# Mutating a minibinder against a Terrabacteria GTP-binding protein

The target is a GTP-binding protein from the Terrabacteria group, or possibly one domain of it.

Target sequence: SMQYTFTTAIDRQLFYQFIMRLPDSVLRLKGFVTFRDLPEVTYEFQYAMGLPEYGIIDKEVPLTIVIIGESLDTNRLRNQLDMIQFT

Starting binder: DDFFMRNAGLIEKLEKWMKENPDKAEEVLAKVKSLARSGELREAISYLEKQSDEFKILIAAARKAKLSKKQIAFVVPMIMSATVAEIRYARRQ

All structures and effects on binding described here come from computer prediction, not from laboratory measurement.

## 1. What does L67->V do in a binder loop?

Predicted affinity is about the same, so the starting design remains the baseline, the design to beat. Leucine and valine both only graze the target's M20, which probably leaves little to gain or lose.

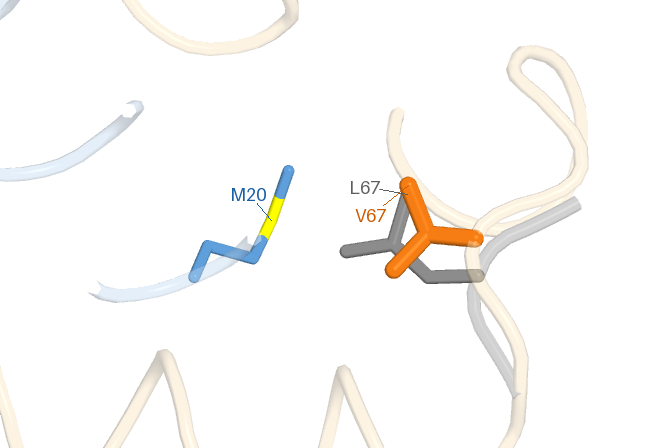
L67->V beside the target's M20, with the old side chain gray, the new one orange and target residues blue. These views use one predicted model apiece and draw its polar contacts as dashes; the text counts only contacts that most of the models share.

## 2. How do K33->H and A82->G fare together?

The mutant underperforms in silico and is dropped. In the binder's helix 2, histidine still touches the target's E53 but gives up lysine's salt bridge to it and its packing on L51. In helix 5, glycine lacks the methyl group that rested on the target's Y54, and it generally destabilizes helices. Either mutation could be responsible.

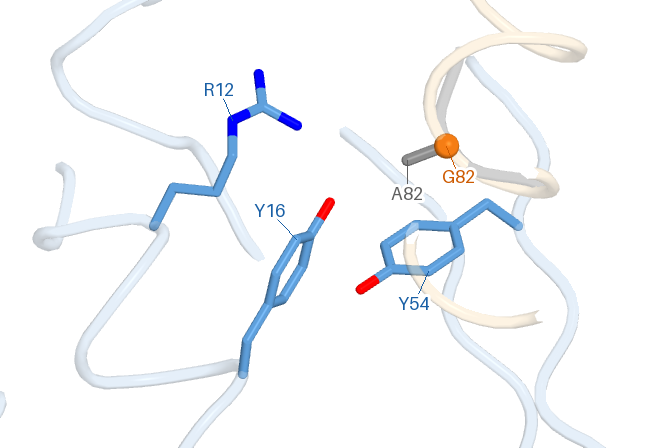
A82->G with the target's R12, Y16 and Y54.

## 3. What comes of pairing R37->L with L67->M?

Predicted affinity is far lower, and neither is kept. R37, in the binder's helix 2, lies against the target's L51 and forms a salt bridge with E53. Leucine packs on M49 and L51 but cannot pair with an acid. Since methionine at 67 just brushes the target's M20, as leucine does, the lost charge is the likelier cause.

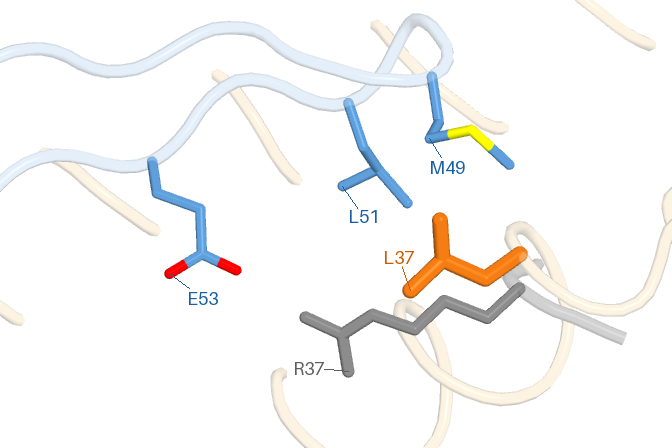
R37->L with the target's M49, L51 and E53.

## 4. What is the effect of V75->T in helix 5?

The mutant is on a par with the baseline in silico and does not replace it. Threonine has nearly valine's shape and still packs on the target's M20. The binder's F74 loses touch with the target's I19, M20 and Y47, at no apparent cost.

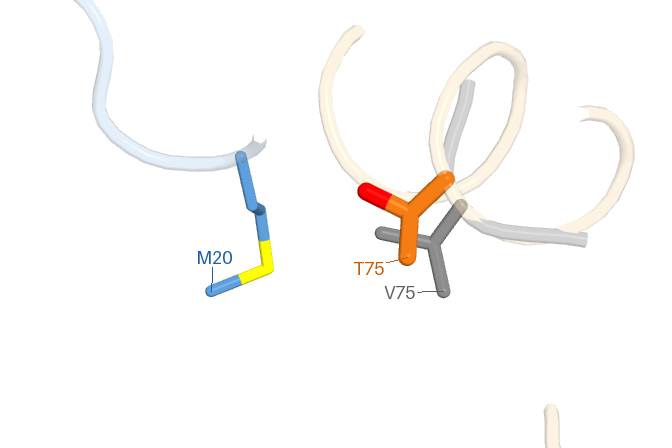
V75->T next to the target's M20.

## 5. What happens with D2->N in the N-terminal loop?

This mutant is expected to be a stronger binder and becomes the baseline. Aspartate hardly reaches the target's Q17, whereas asparagine packs on it and hydrogen-bonds to the backbone of Q13. Unlike a carboxylate, an amide can donate a hydrogen bond, which may explain the gain. The binder's F3 also gains a backbone hydrogen bond to Q17, and its M5 settles against the target's L14.

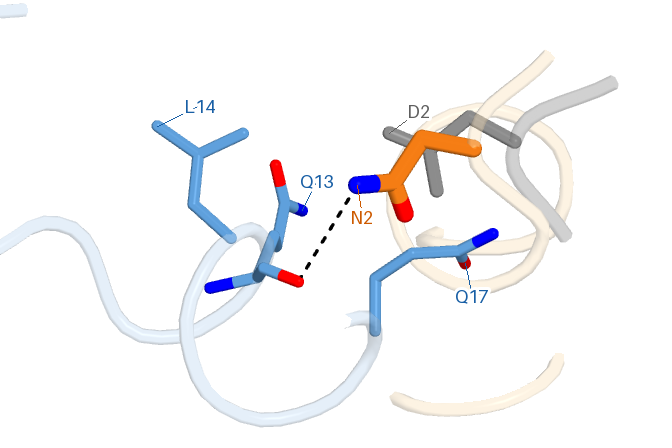
D2->N with the target's Q13, L14 and Q17.

## 6. How does N2->L compare?

The mutation is expected to hurt, so N2 stays. Leucine is similar in size but has no polar group, and it makes no lasting contact with the target. The binder's F3 loses its bond to the target's Q17 as well. A salt bridge from the binder's D1 to the target's R21 returns but evidently does not compensate.

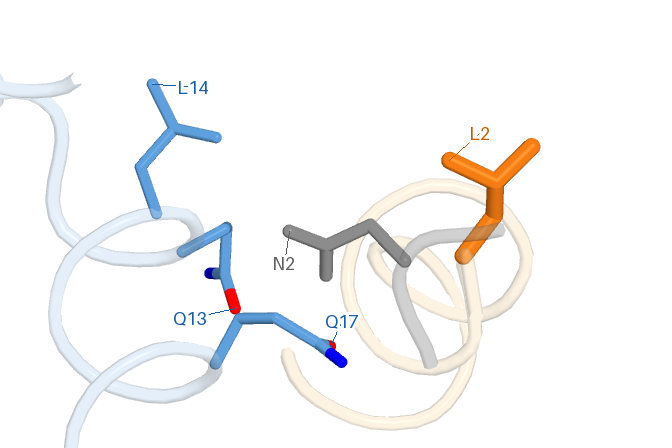
N2->L with the target's Q13, L14 and Q17.

## 7. What about N2->E combined with V75->W?

The pair underperforms by a wide margin in silico and is discarded. Glutamate, like the original aspartate, only skims the target's Q17, and the hydrogen bonds from binder positions 2 and 3 disappear. Tryptophan still packs on the target's M20, though it may be too bulky for valine's place in helix 5. Their effects cannot be separated.

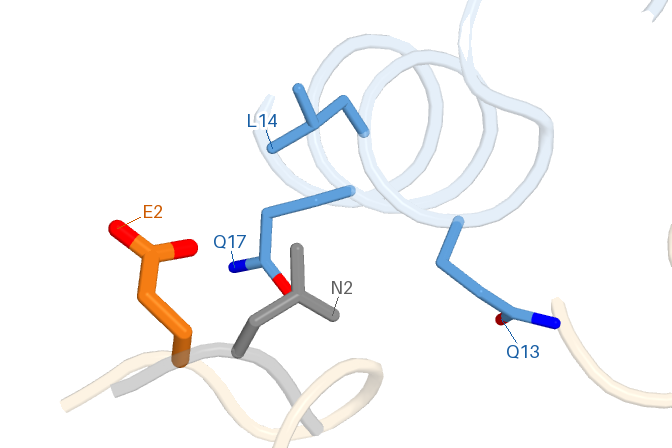
N2->E with the target's Q13, L14 and Q17.

## 8. What do D1->P and Y89->L do at opposite ends of the binder?

Predicted affinity is lower, and the baseline stands. Proline gives up D1's backbone hydrogen bond to the target's Q17, and the neighboring F3 loses its own. In helix 5, Y89 packs on the target's V41 and I56 and hydrogen-bonds to D58. Leucine, shorter and without a hydroxyl, retains only I56. Either end could account for the drop.

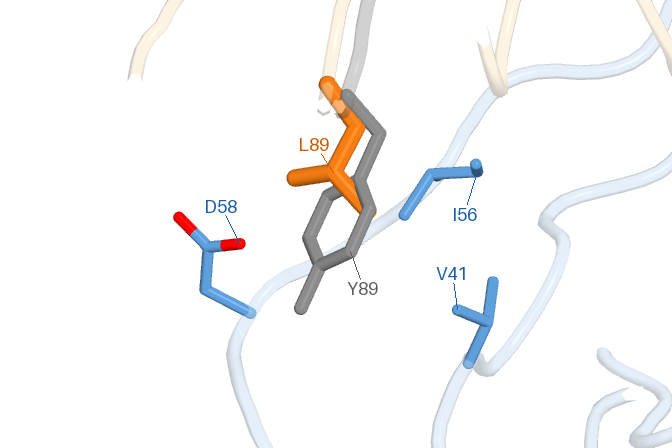
Y89->L with the target's V41, I56 and D58.

## 9. How does F4->W play out in helix 1?

The mutant is expected to be a weaker binder and is set aside. Tryptophan covers the same target residues as phenylalanine, Q13, Y16, Q17 and M20, and adds a hydrogen bond to Q17. However, the binder's D1 and F3 lose their backbone bonds to Q17, and its L67 leaves M20. The larger ring seems to fit at its neighbors' expense.

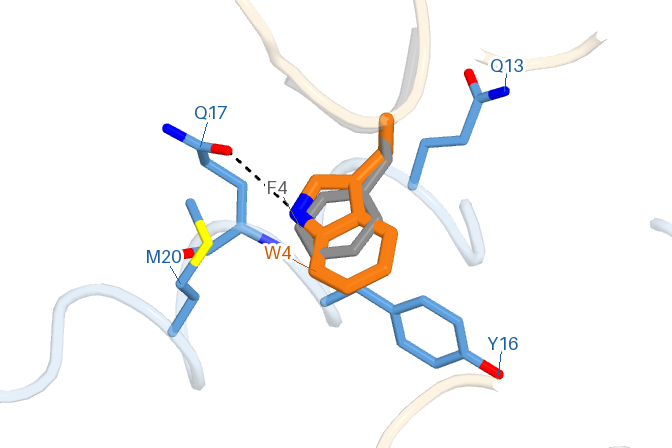
F4->W with the target's Q13, Y16, Q17 and M20.

## 10. What follows from N2->W plus F4->L?

Predicted affinity is much lower, and both are rejected. Tryptophan at 2 loses the hydrogen bond to the target's Q13 and scarcely meets Q17. Leucine at 4 holds on to the target's Y16 and Q17 but not Q13 or M20, so both mutations thin out the same patch.

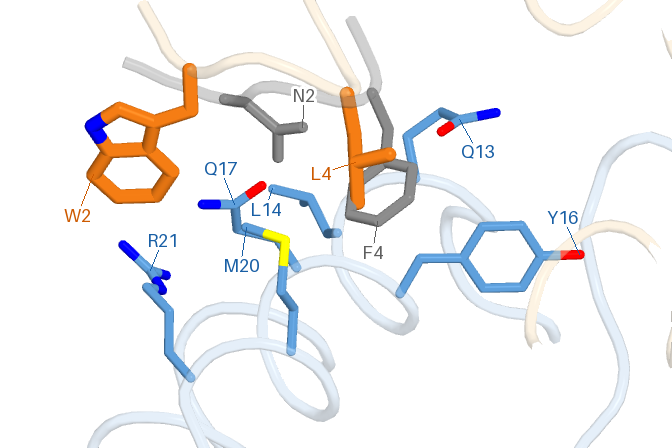
N2->W and F4->L with the target's Q13, L14, Y16, Q17, M20 and R21.

## 11. What does F3->Q change in helix 1?

This mutation is expected to hurt badly, so F3 remains. Phenylalanine's only steady link to the target is a backbone hydrogen bond to Q17, and glutamine makes none. The binder's N2 also lets go of Q13 and Q17, and F4 of Q13. Perhaps the ring holds the N-terminus in position, though the contacts do not show how.

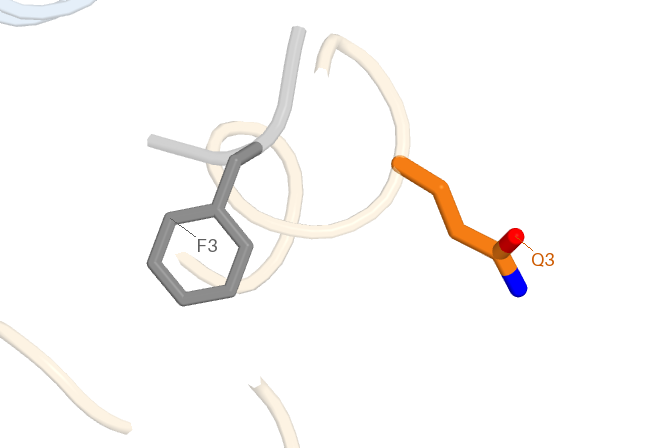
F3->Q with the old binder laid onto the new pose and no target residue near enough to draw.

## 12. How does a mutant with F4->V and E86->L perform?

It underperforms in silico and is not adopted. Valine makes a backbone hydrogen bond to the target's Q17 but falls short of M20, and the binder's N2 loses its contacts. In helix 5, leucine packs on the target's L38 and I56 but sacrifices glutamate's salt bridge to R12 and hydrogen bond to Y43.

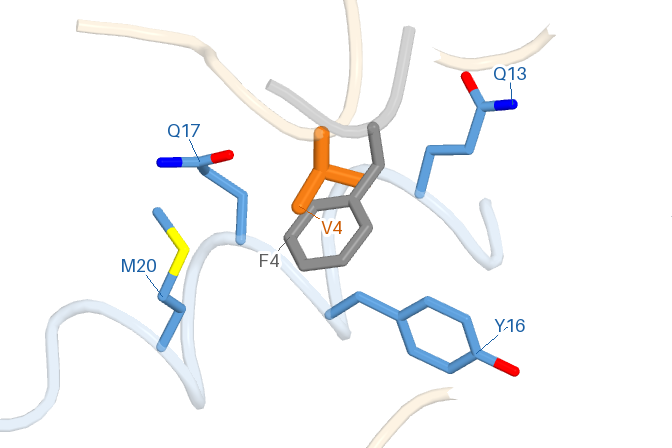
F4->V with the target's Q13, Y16, Q17 and M20.

## 13. What does F4->V do alone?

Predicted affinity is again lower, and the baseline holds. Valine keeps the target's Q13, Y16 and Q17 but misses M20. The binder's F3 now touches M20, yet both it and N2 lose their hydrogen bonds. F4->V could therefore explain the previous result by itself, leaving the cost of E86->L uncertain.

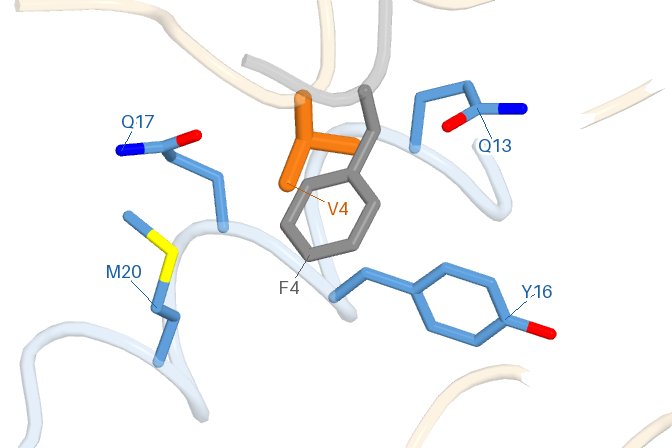
The single mutation F4->V with the target's Q13, Y16, Q17 and M20.

## 14. And F4->L alone?

The mutant is expected to be a far weaker binder, so F4 is retained. Leucine lacks the ring's contacts with the target's Q13 and M20, and the binder's D1, N2 and F3 all lose hydrogen bonds. Leucine fares worse than the smaller valine, so size is not the whole story. Phenylalanine's shape apparently spans the patch while keeping its neighbors in place.

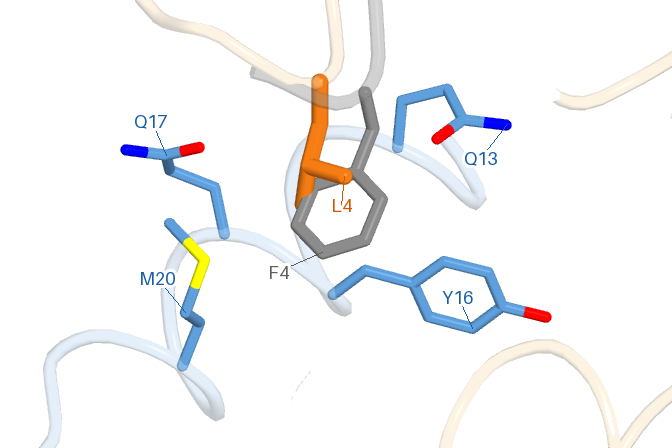
F4->L with the target's Q13, Y16, Q17 and M20.

## 15. What is the result of K33->G in helix 2?

Predicted affinity is essentially unchanged, and the baseline keeps K33. Glycine loses the salt bridge to the target's E53 and only grazes L51, but the binder's R37 may serve both well enough. This casts suspicion on A82->G in mutant 2, although that mutant had histidine here and an earlier baseline.

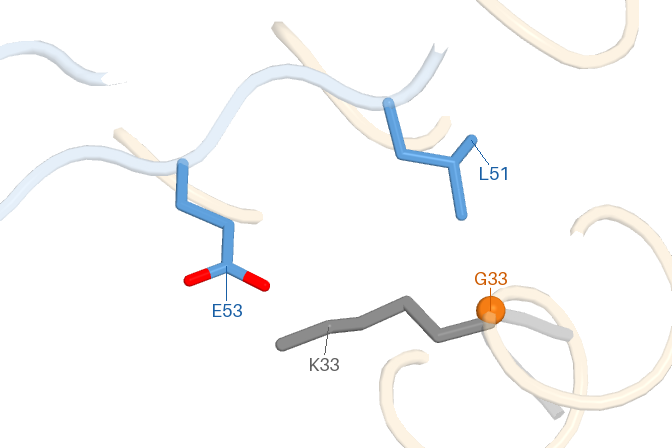
K33->G with the target's L51 and E53.

## 16. What difference does M5->V make in helix 1?

The mutant roughly ties with the baseline in silico and is not carried forward. Methionine packs on the target's Q13 and L14, while the shorter valine reaches only Q13. The L14 contact appears dispensable.

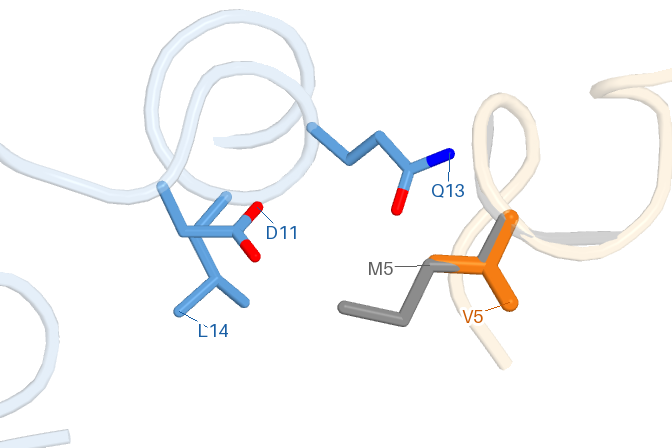
M5->V with the target's D11, Q13 and L14.

## 17. How do Q71->E and M78->Q act together in helix 5?

The pair outperforms the baseline in silico and takes its place. Q71 barely reaches the target's M20, but glutamate packs on it and forms a salt bridge with R21. Glutamine at 78 preserves methionine's packing on the target's Y16, I19, P52 and Y54, while its amide adds hydrogen bonds to Y54 and the backbone of Y16. The binder's F74 loses some packing. Both new side chains find polar partners, so either or both may supply the gain.

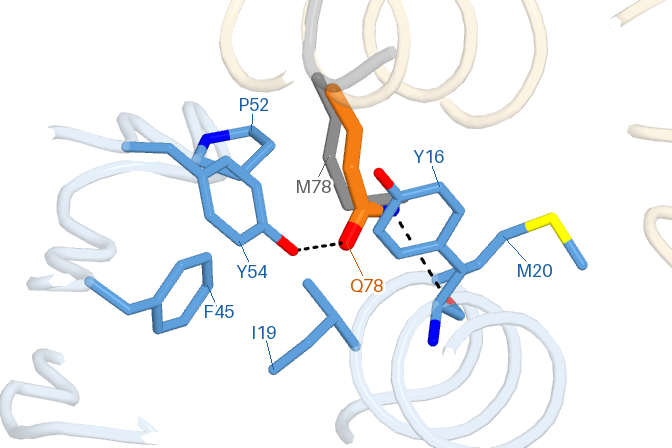
M78->Q with the target's Y16, I19, M20, F45, P52 and Y54.

## 18. Where do R63->K and A82->M lead?

The combination is expected to hurt and is not kept. Position 63, in the binder's helix 4, has no steady target contact with either side chain. Methionine at 82 extends beyond the target's Y54 to R12, F15, Y16, F35 and Y43. Meanwhile, the binder's F3 loses its bond to the target's Q17, R37 leaves L51, and F74 leaves G50. The extra bulk may shift the binder, though this mutation is not tested alone.

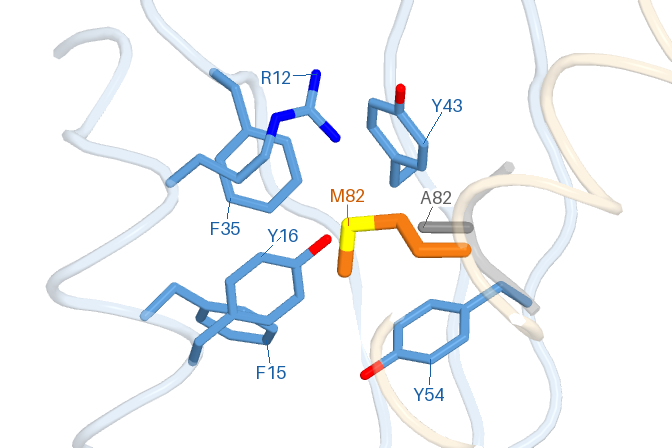
A82->M with the target's R12, F15, Y16, F35, Y43 and Y54.

## 19. What happens when A82->M is paired with A85->F?

Predicted affinity is far lower, and the baseline is unchanged. Methionine again reaches into the target's aromatic cluster, while phenylalanine touches only what alanine already did, the target's Y54, G55 and I56. The binder's S81 loses its hydrogen bond to the Y54 backbone, and Y89 loses its bond to the target's D58. Together, the larger side chains plausibly wedge helix 5 away from the target's strand.

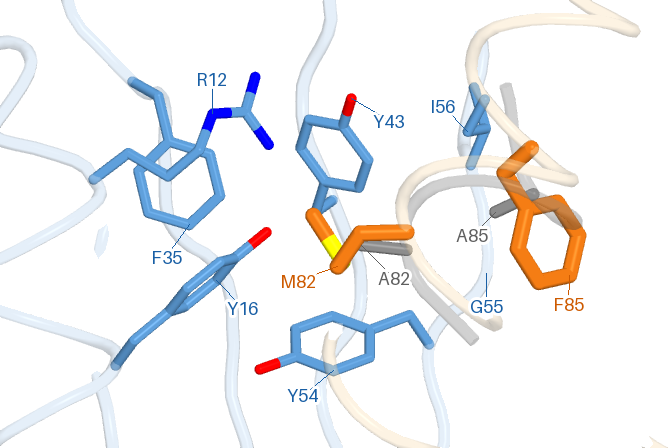
A82->M and A85->F with the target's R12, Y16, F35, Y43, Y54, G55 and I56.

## Which design comes out best?

Mutant 17, carrying D2->N, Q71->E and M78->Q, is expected to be a far stronger binder than the starting design, and its interface is predicted with confidence.

Final binder: DNFFMRNAGLIEKLEKWMKENPDKAEEVLAKVKSLARSGELREAISYLEKQSDEFKILIAAARKAKLSKKEIAFVVPQIMSATVAEIRYARRQ

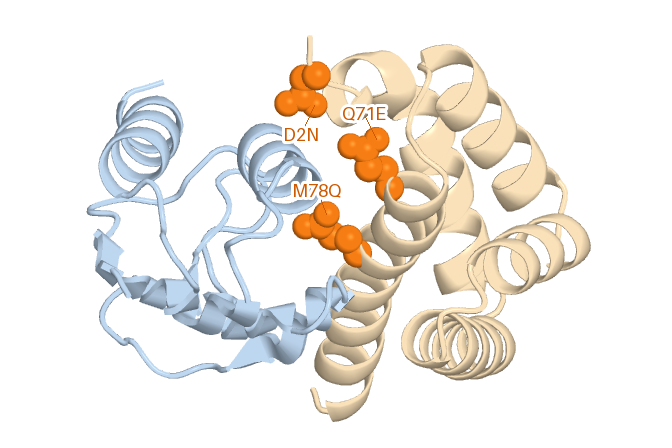
The final complex, with the target pale blue, the binder pale orange and the side chains that differ from the start as orange spheres.

## What does this target want from a binder?

Against the target's helix from Q13 to M20, the predictions favor asparagine at binder position 2 and phenylalanine at 3 and 4. The amide bonds to the target's backbone, F4 covers the helix surface, and F3 seems to support the arrangement.

Along the binder's helix 5, they favor glutamate at 71, facing the target's R21, together with glutamine at 78, which both packs and hydrogen-bonds between the target's Y16 and Y54. Alanine appears to suit 82 and 85, where the helix lies close to the target's strand. Arginine at 37, paired with the target's E53, and tyrosine at 89, bonded to D58, look worth keeping, though the evidence comes only from double mutants. E86 links to the target's R12 and Y43, but its value is unresolved.

Binder positions 5, 33, 67 and 75 each tolerate a substitution with no predicted gain. The predictions argue against acidic or hydrophobic residues at 2, replacing F3 or F4, and probably glycine at 82 or bulk at 82 and 85. Added contacts do not ensure higher predicted affinity when they come at the cost of hydrogen bonds nearby.